Substitutions in a nanobody designed against a DUF2281 domain-containing protein

The target was a DUF2281 domain-containing protein from Chloroflexota.

Target sequence: MAVAQPSVMFYEILDFLASLPTPEQIIAFKPSETLDQRLYYLLDQNQHDALTDEERSELDEFLRMNHFMNMLKIRMREKLAAS

Starting nanobody, numbered sequentially along the chain: EVQLVESGGGLVQAGDSLRLSCTASGRTFSILTMAWFRQAPGKEREFVSVISRVDGSTDYADSVRGRFSISADSAKNTVYLQMNSLKPEDTAVYYCAVSNDNFLRVARSPAAADHWGQGTQVTVSS

Predicted starting complex, target first:
């Protein structure tokens, strides 16, 4: 069994958070254009029931990482609104 | 930048049906959920319905469940809200919203919306 490499999105998020971003920068965070286009491709393939097993695993990881960032963004929006 | 344009609002009588549309344009790549909210005069904006672009799953506010139906056309980046058996209580400005999150429970919150439309008025007379 090979250990799956973390996705490129995981590393982009890791590097971003390590830069110690402000709440405003966290809210504005977007994956690179390349990753955004890859996600679009995976979503399109999923809607046509055309994902390979590897692509489904890739999509699931993108969704988990994206959810993590979105929950963080929500906390940042709430923090700024309380200021 | 994402732009959302709602259409299909109007004045109808109680018991009528109406279909709202919302089309997303611009950088729509990471939009994972599309939702409808509404705001009646003097009230807070409230959740109506949401659909996932990932798996097509849906959720509805209790007040509209069974009467409203959400659907999407991913090729056109468009979400629809079919509103049947309309009541005067459904009178509101209806807003389209989108989120980068696929979890429907999160997308029910206005705080989770990344972009909002300008709204379309729906008025239901008795």
């Amino acid at each position: 069994m090979a250990v799956a490499q973390p996705s490129v999105m995981f590393y982009e998020i890791l590097d971003f958070l390590a830069s110690l971003p402000t709440p405003e920068q966290i809210i504005a965070f977007k994956p690179s254009e390349t990753l955004d286009q890859r996600l679009y491709y995976l979503l399109d393939q999923n809607q046509h029931d055309a994902l390979t097993d590897e692509e489904r695993s890739e999509l699931d990881e993108f969704l988990r990482m994206n959810h993590f960032m979105n929950m963080l963004k929500i906390r940042m929006r709430e923090k700024l609104a309380a200021s | 930048e994402v732009q959302l344009v709602e259409s299909g609002g109007g004045l109808v009588q109680a018991g009528d049906s109406l279909r709202l549309s919302c089309t997303a344009s611009g950088r729509t790549f990471s939009i994972l959920t599309m939702a409808w909210f509404r705001q009646a005069p003097g009230k807070e904006r409230e959740f109506v319905s949401v659909i996932s672009r990932v798996d097509g799953s849906t959720d509805y506010a209790d007040s509209v469940r069974g009467r409203f139906s959400i659907s999407a056309d991913s090729a056109k980046n468009t979400v629809y809200l079919q509103m049947n058996s309309l009541k005067p209580e459904d009178t509101a400005v209806y807003y389209c919203a989108v989120s980068n999150d696929n979890f429907l429970r999160v997308a029910r919150s206005p705080a989770a919306a990344d972009h909002w439309g300008q709204g379309t008025q729906v008025t239901v007379s008795s």

All structures and outcomes below were computed, and none has been tested by experiment.

Mutant 1 carried Thr33→Ser/Asn102→Asp, in the nanobody's CDR1 and CDR3 loops. Neither original residue had assignable contacts, because the starting design, the initial reference, could not be placed reliably on the target. Predicted binding was essentially unchanged, and the reference was kept. The mutant's position was uncertain too, leaving no interface to interpret.

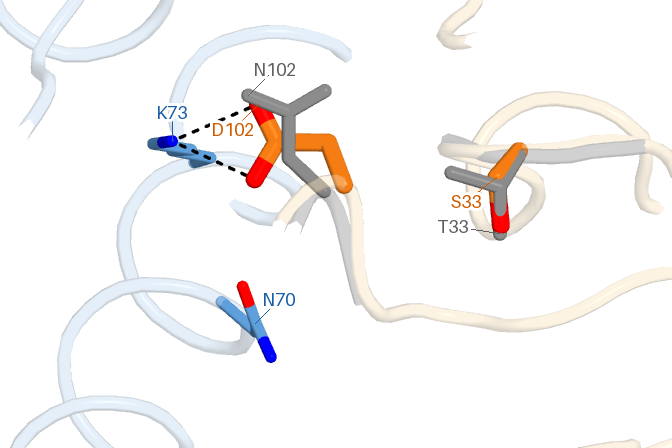
Thr33→Ser/Asn102→Asp with target Asn70 and Lys73, the old binder superimposed on the new pose (old side chains gray, new ones orange, target residues blue). Each close-up shows one of several predicted models, with close polar atoms joined by dashes; some don't hold up in repeat predictions, and the text doesn't count them.

Mutant 2 combined Arg53→Lys/Asp114→Glu, in CDR2 and CDR3, where the original contacts were likewise unknown. The pair made no appreciable difference to predicted binding and was not retained. Both substitutions preserved charge while altering reach, and the nanobody still lacked a defined binding mode.

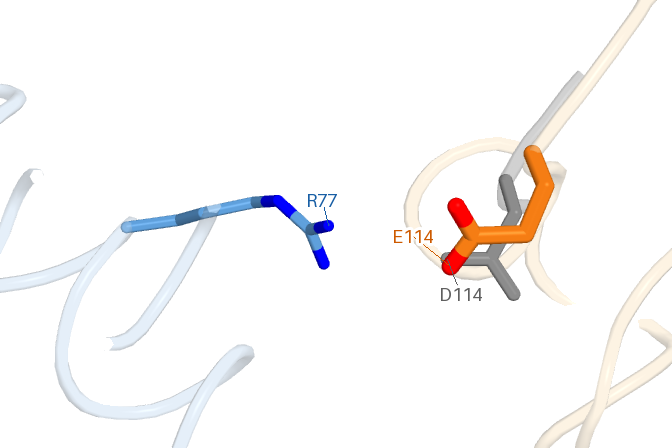
Asp114→Glu, shown with target Arg77.

Mutant 3 introduced Asp101→Glu/Ala111→Leu at two CDR3 positions with no established partners. Predicted binding was far stronger, and this mutant became the reference. An interface could now be described: Glu101 lay against target His67 and Asn70 and hydrogen-bonded to both, while Leu111 rested on target Ile74, Arg77 and Glu78, with a backbone hydrogen bond to Arg77. Glutamate's extra methylene probably brought its carboxylate within reach of the polar partners, and leucine offered nonpolar surface farther along the same helical stretch. This mutant alone could not apportion the gain.

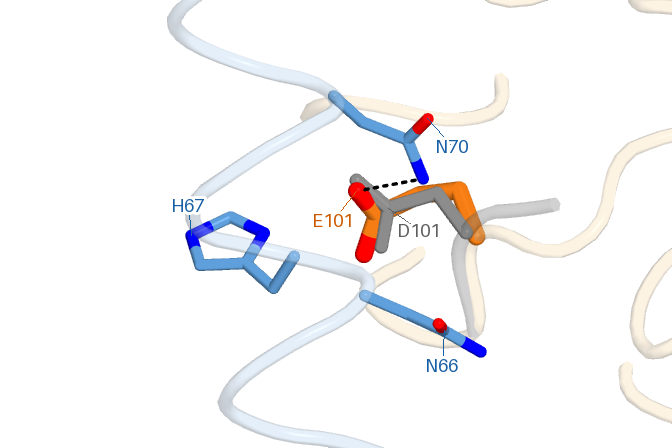
Asp101→Glu, shown with target Asn66, His67 and Asn70.

In mutant 4, Leu111→Arg replaced the CDR3 leucine that covered target Ile74, Arg77 and Glu78. The substitution was predicted to weaken binding, so leucine stayed. The nanobody shifted, and Arg111 only grazed target Arg77. Although Glu78 offered a possible charge partner, the site appeared to favor a hydrophobic side chain against Ile74 and the aliphatic stems of its neighbors. Repulsion from Arg77 may also have contributed.

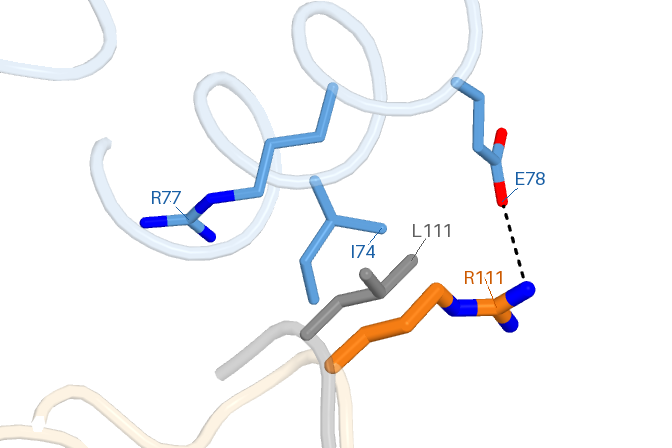
Leu111→Arg, shown with target Ile74, Arg77 and Glu78.

Mutant 5, Phe103→Arg, altered a CDR3 residue that leaned against target His67. Predicted binding was stronger, and Arg103 entered the reference. The arginine kept that contact and added a hydrogen bond to His67. Elsewhere, nanobody Arg27 gained a hydrogen bond to the backbone of target Pro31 and nanobody Phe29 reached target Gln37, while nanobody Val106 lost contact with His67. A long side chain capable of both packing and hydrogen bonding seemed to suit the histidine, although the CDR1 adjustments may have shared in the gain.

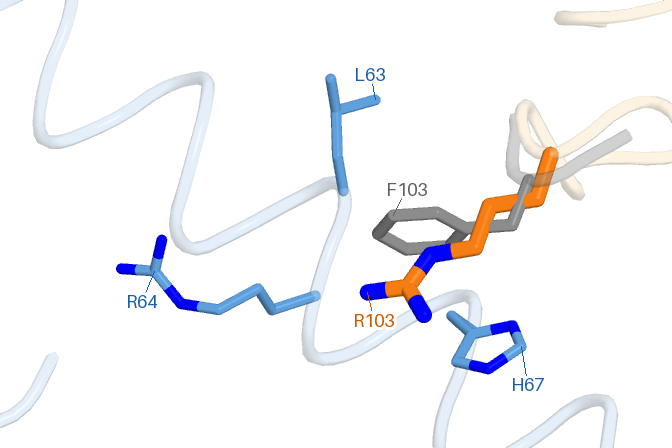
Phe103→Arg, shown with target Leu63, Arg64 and His67.

Mutant 6, Glu101→Asp, restored the starting residue where glutamate had contacted and hydrogen-bonded to target His67 and Asn70. Predicted binding became far weaker, and Glu101 was retained. The nanobody could no longer be positioned with confidence, even with Leu111 and Arg103 present. Because the charge was unchanged, this isolated reversion suggested that side-chain length was decisive at position 101.

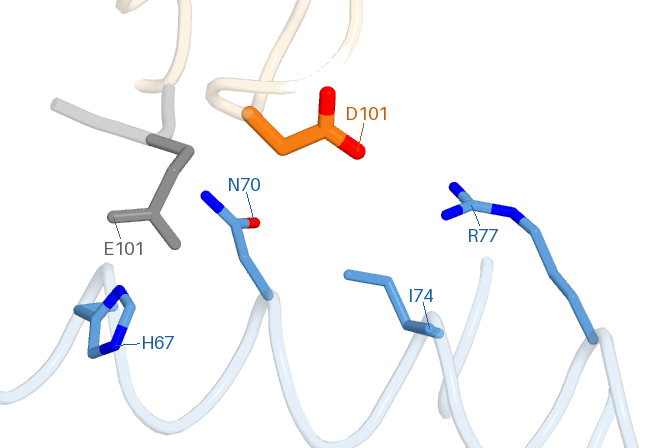
Glu101→Asp, shown with target His67, Asn70, Ile74 and Arg77.

Mutant 7 carried Arg53→Thr/Asn102→Arg. In the reference, CDR2 Arg53 made a backbone hydrogen bond with target Gln47, and CDR3 Asn102 lightly brushed target Leu63. Together the substitutions were predicted to weaken binding greatly, and both were discarded. No reliable binding mode remained. A bulky cation between Glu101 and Arg103 might have disturbed CDR3, but the modest original contacts did not explain so large a loss, and either substitution could have caused it.

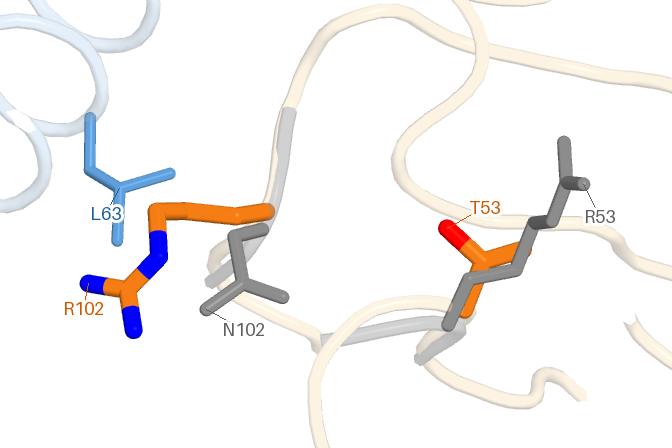
Arg53→Thr/Asn102→Arg with target Leu63, the mutant superimposed on the earlier design's pose.

Mutant 8 changed adjacent CDR1 residues, Phe29→Lys/Ser30→Gly. Phe29 had lain across target Asp36, Gln37 and Tyr40, while Ser30 made marginal contact with target Asp36 and Leu39. The pair was predicted to strengthen binding, and this mutant became the reference. Lys29 and Gly30 kept their predecessors' partners, and nanobody Arg27 gained contact with target Glu33. Lysine can pack through its methylene chain and may have complemented this acidic patch, although it formed no modelled salt bridge; glycine may have let the loop settle more easily. Their contributions were not separated.

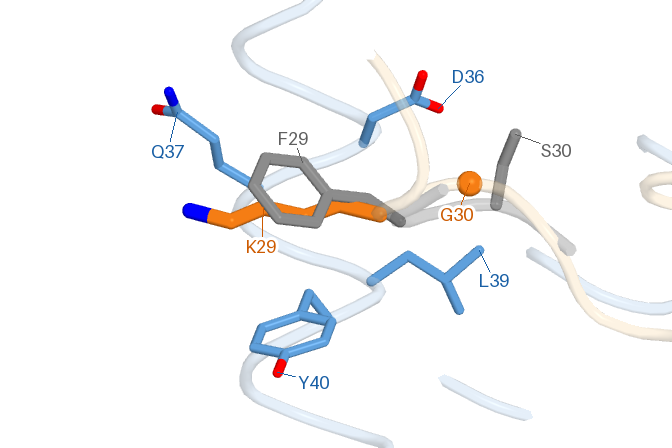
Phe29→Lys/Ser30→Gly, shown with target Asp36, Gln37, Leu39 and Tyr40.

In mutant 9, Arg103→Leu replaced the residue that lay against target His67 and hydrogen-bonded to it. Predicted binding was much weaker, and the reference stood. The nanobody adopted a different pose, with Leu103 against target Pro31 and Asn66. Leucine has neither arginine's hydrogen-bond donors nor the flat face that arginine and phenylalanine share, which may explain why it did not hold the loop at His67.

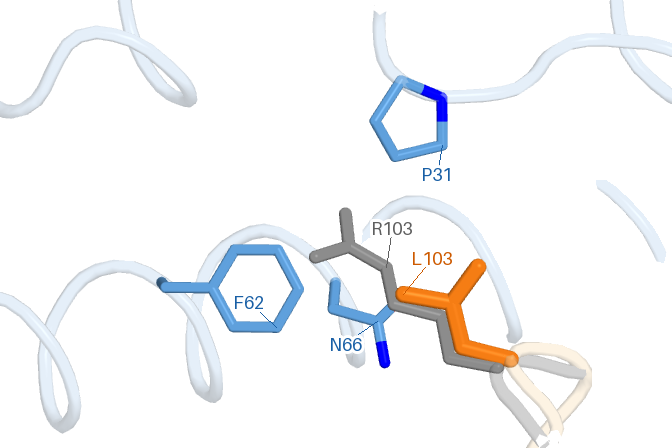
Arg103→Leu with target Pro31, Phe62 and Asn66, the old binder superimposed on the new pose.

Mutant 10, Lys29→Gly/Arg103→Asp, changed the CDR1 residue contacting target Asp36, Gln37 and Tyr40 and the CDR3 arginine bonded to target His67. Binding was predicted to be far weaker, and neither substitution was kept. Gly29 only skimmed target Asp36, Leu39, Tyr40 and Leu43, Asp103 scarcely reached His67, and nanobody Val54 lost its packing against Leu43. Shortening both side chains probably stripped contact surface from both loops, though the loss of positive charge could also have mattered.

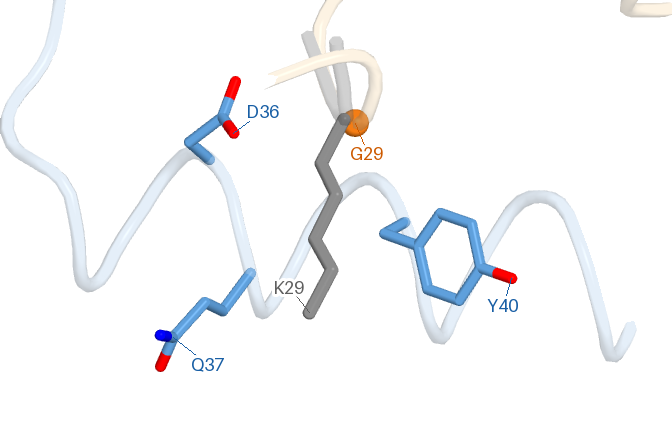
Lys29→Gly, shown with target Asp36, Gln37 and Tyr40.

Mutant 11, Leu32→Phe, enlarged a CDR1 residue seated against target Leu39 and Leu43. Predicted binding weakened sharply, so Leu32 remained. Phenylalanine kept both partners and also reached target Leu63, so the contacts alone did not account for the result. The larger, rigid ring may have fitted poorly among the target's leucines despite touching more of them.

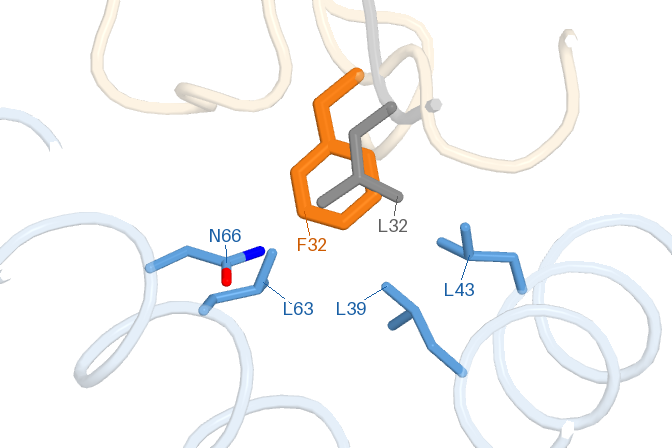
Leu32→Phe, shown with target Leu39, Leu43, Leu63 and Asn66.

Mutant 12 carried Arg27→His in CDR1. The arginine had hydrogen-bonded to the backbone of target Pro31, lain along Glu33 and formed a salt bridge with Asp36. The substitution was predicted to weaken binding and was not adopted. His27 retained only a glancing contact with target Glu33. Being shorter and mostly uncharged at neutral pH, histidine probably could neither span this site nor complement its acidic residues.

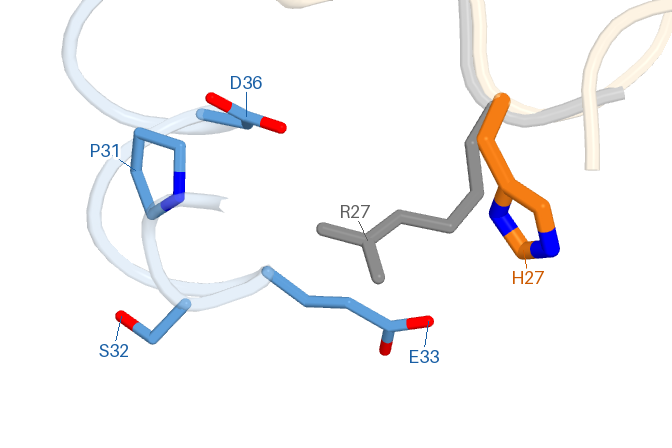
Arg27→His, shown with target Pro31, Ser32, Glu33 and Asp36.

Mutant 13 combined Lys29→Phe/Asn100→His. Lys29 had contacted target Asp36, Gln37 and Tyr40, while CDR3 Asn100 lay against target Asn66, made a backbone hydrogen bond with it and hydrogen-bonded to target Asn70. Predicted binding was far weaker, leaving the reference unchanged. Phe29 kept Asp36 and Tyr40 but not Gln37, and His100 made only backbone hydrogen bonds with Asn66 and Asn70. Nanobody Arg27 lost target Pro31 and Glu33, and nanobody Leu32 lost target Leu39. Meanwhile, nanobody Val54 and Ala112 reached target Leu63 and Ile74, respectively, and nanobody Asp114 formed a salt bridge with target Arg77. These gains apparently did not offset looser contact at CDR1 and position 100, but neither substitution could be singled out.

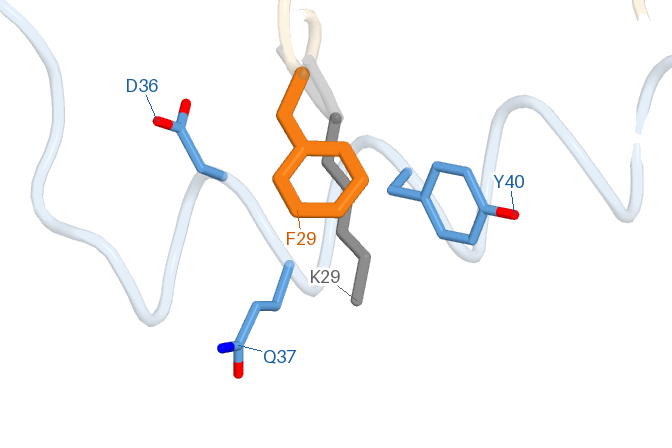
Lys29→Phe, shown with target Asp36, Gln37 and Tyr40.

Mutant 14 introduced Val54→Ile/Arg103→Ile. CDR2 Val54 had rested on target Leu43, with a backbone hydrogen bond to target Asn46, and Arg103 had engaged target His67. A large drop in predicted binding followed, and both substitutions were discarded. Ile54 contacted target Leu43 and Leu63 without the Asn46 bond, and Ile103 touched His67 without hydrogen bonding. Nanobody Asp114 again paired with target Arg77, but nanobody Arg27 lost target Pro31 and Glu33, and nanobody Lys29 lost target Asp36. The new contacts seemed a poor exchange for the hydrogen bonds and CDR1 packing, although the individual effects were unresolved.

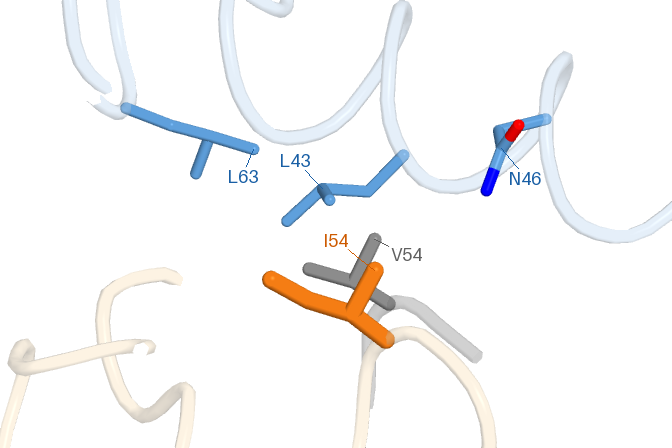
Val54→Ile, shown with target Leu43, Asn46 and Leu63.

In mutant 15, Val106→Ser replaced a CDR3 valine that sat against target Met71. This was predicted to weaken binding greatly, and valine was kept. Ser106 left Met71 and only brushed target His67. Nanobody Arg27, Lys29 and Leu32 lost target Glu33, Gln37 and Leu39, respectively, while nanobody Val54 and Ala112 gained target Leu63 and Ile74, and nanobody Asn100 added a backbone hydrogen bond to target Asn70. The small polar side chain probably removed a hydrophobic support, with effects extending to CDR1.

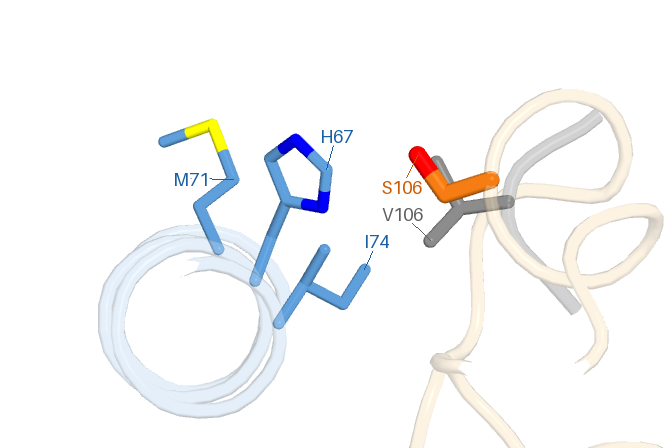
Val106→Ser, shown with target His67, Met71 and Ile74.

Mutant 16, Asn100→Arg/Arg103→Leu, altered two CDR3 residues, the former hydrogen-bonded to target Asn66 and Asn70 and the latter to target His67. Predicted binding was much weaker, and the reference was retained. The nanobody took a different pose, with Arg100 against target Ile74 and Leu103 against target Pro31 and Asn66. Loss of the central hydrogen bonds was a likely cause. Because Arg103→Leu alone had behaved similarly, little could be inferred about Arg100.

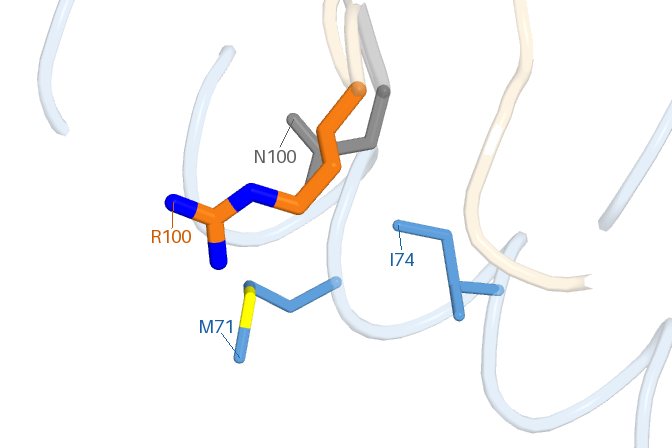
Asn100→Arg with target Met71 and Ile74, the old binder superimposed on the new pose.

Mutant 17, Asn102→Glu, lengthened a CDR3 side chain that made only faint contact with target Leu63. Predicted binding was weaker, so Asn102 stayed. Glu102 and nanobody Val54 now lay against Leu63, and nanobody Arg27 reached target Lys30, but nanobody Leu111 lost its packing against target Arg77. That loss, or the cost of placing a carboxylate beside a hydrophobic residue, may have outweighed the added contact.

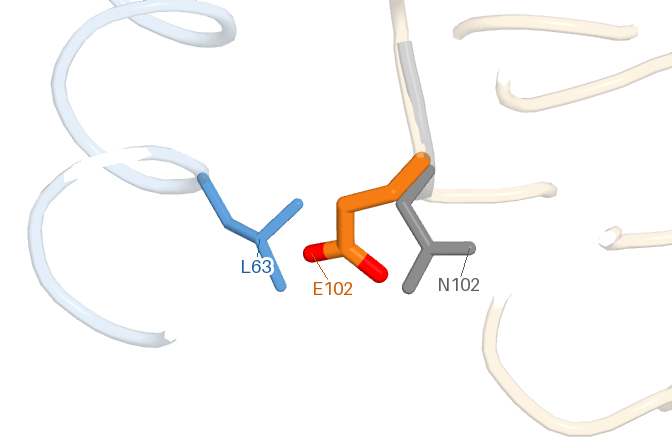
Asn102→Glu, shown with target Leu63.

The best design overall was mutant 8, which differed from the start by Phe29→Lys/Ser30→Gly/Asp101→Glu/Phe103→Arg/Ala111→Leu. Its predicted binding was far stronger than that of the starting nanobody, and its interface was modelled with confidence.

Final sequence: EVQLVESGGGLVQAGDSLRLSCTASGRTKGILTMAWFRQAPGKEREFVSVISRVDGSTDYADSVRGRFSISADSAKNTVYLQMNSLKPEDTAVYYCAVSNENRLRVARSPLAADHWGQGTQVTVSS

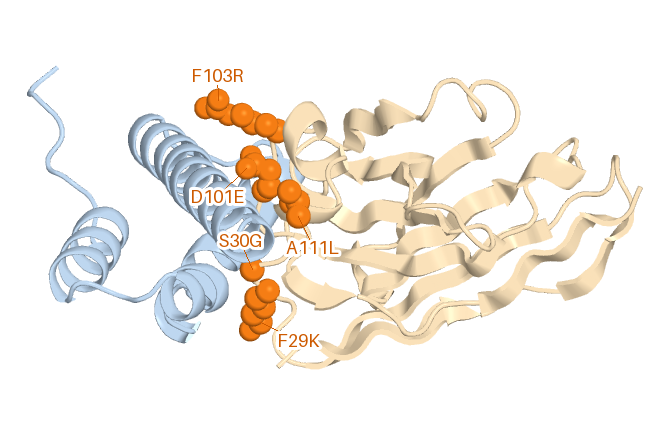
The final complex, with the target in pale blue, the nanobody in pale orange and the side chains that differ from the start as orange spheres.

Taken together, the predictions favored a CDR3 that met target Asn66, His67 and Asn70 with hydrogen-bonding residues of suitable reach. The clearest evidence was for glutamate at nanobody position 101 and arginine at 103; Asn100 belonged to the same network but was never changed alone. Beside this polar center, they favored aliphatic side chains: Val106 against target Met71, and Leu111 against target Ile74, Arg77 and Glu78. Nanobody His115 also hydrogen-bonded to target Lys30, though its importance was untested.

In CDR1, the predictions favored a long cationic residue at 27 facing target Pro31, Glu33 and Asp36, along with Lys29 and Gly30 as a pair. Target Leu39 and Leu43 were better matched by leucine than by phenylalanine at nanobody position 32, with CDR2 Val54 also covering Leu43. The predictions argued against shortening residue 101, placing leucine at 103, introducing glutamate at 102 or arginine at 111, making 106 small and polar, or trading Arg27 for histidine. Added contact with target Leu63 repeatedly accompanied weaker predicted binding, and the favored design instead kept CDR1 on the acidic patch and CDR3 on the polar center and its hydrophobic flank at the same time.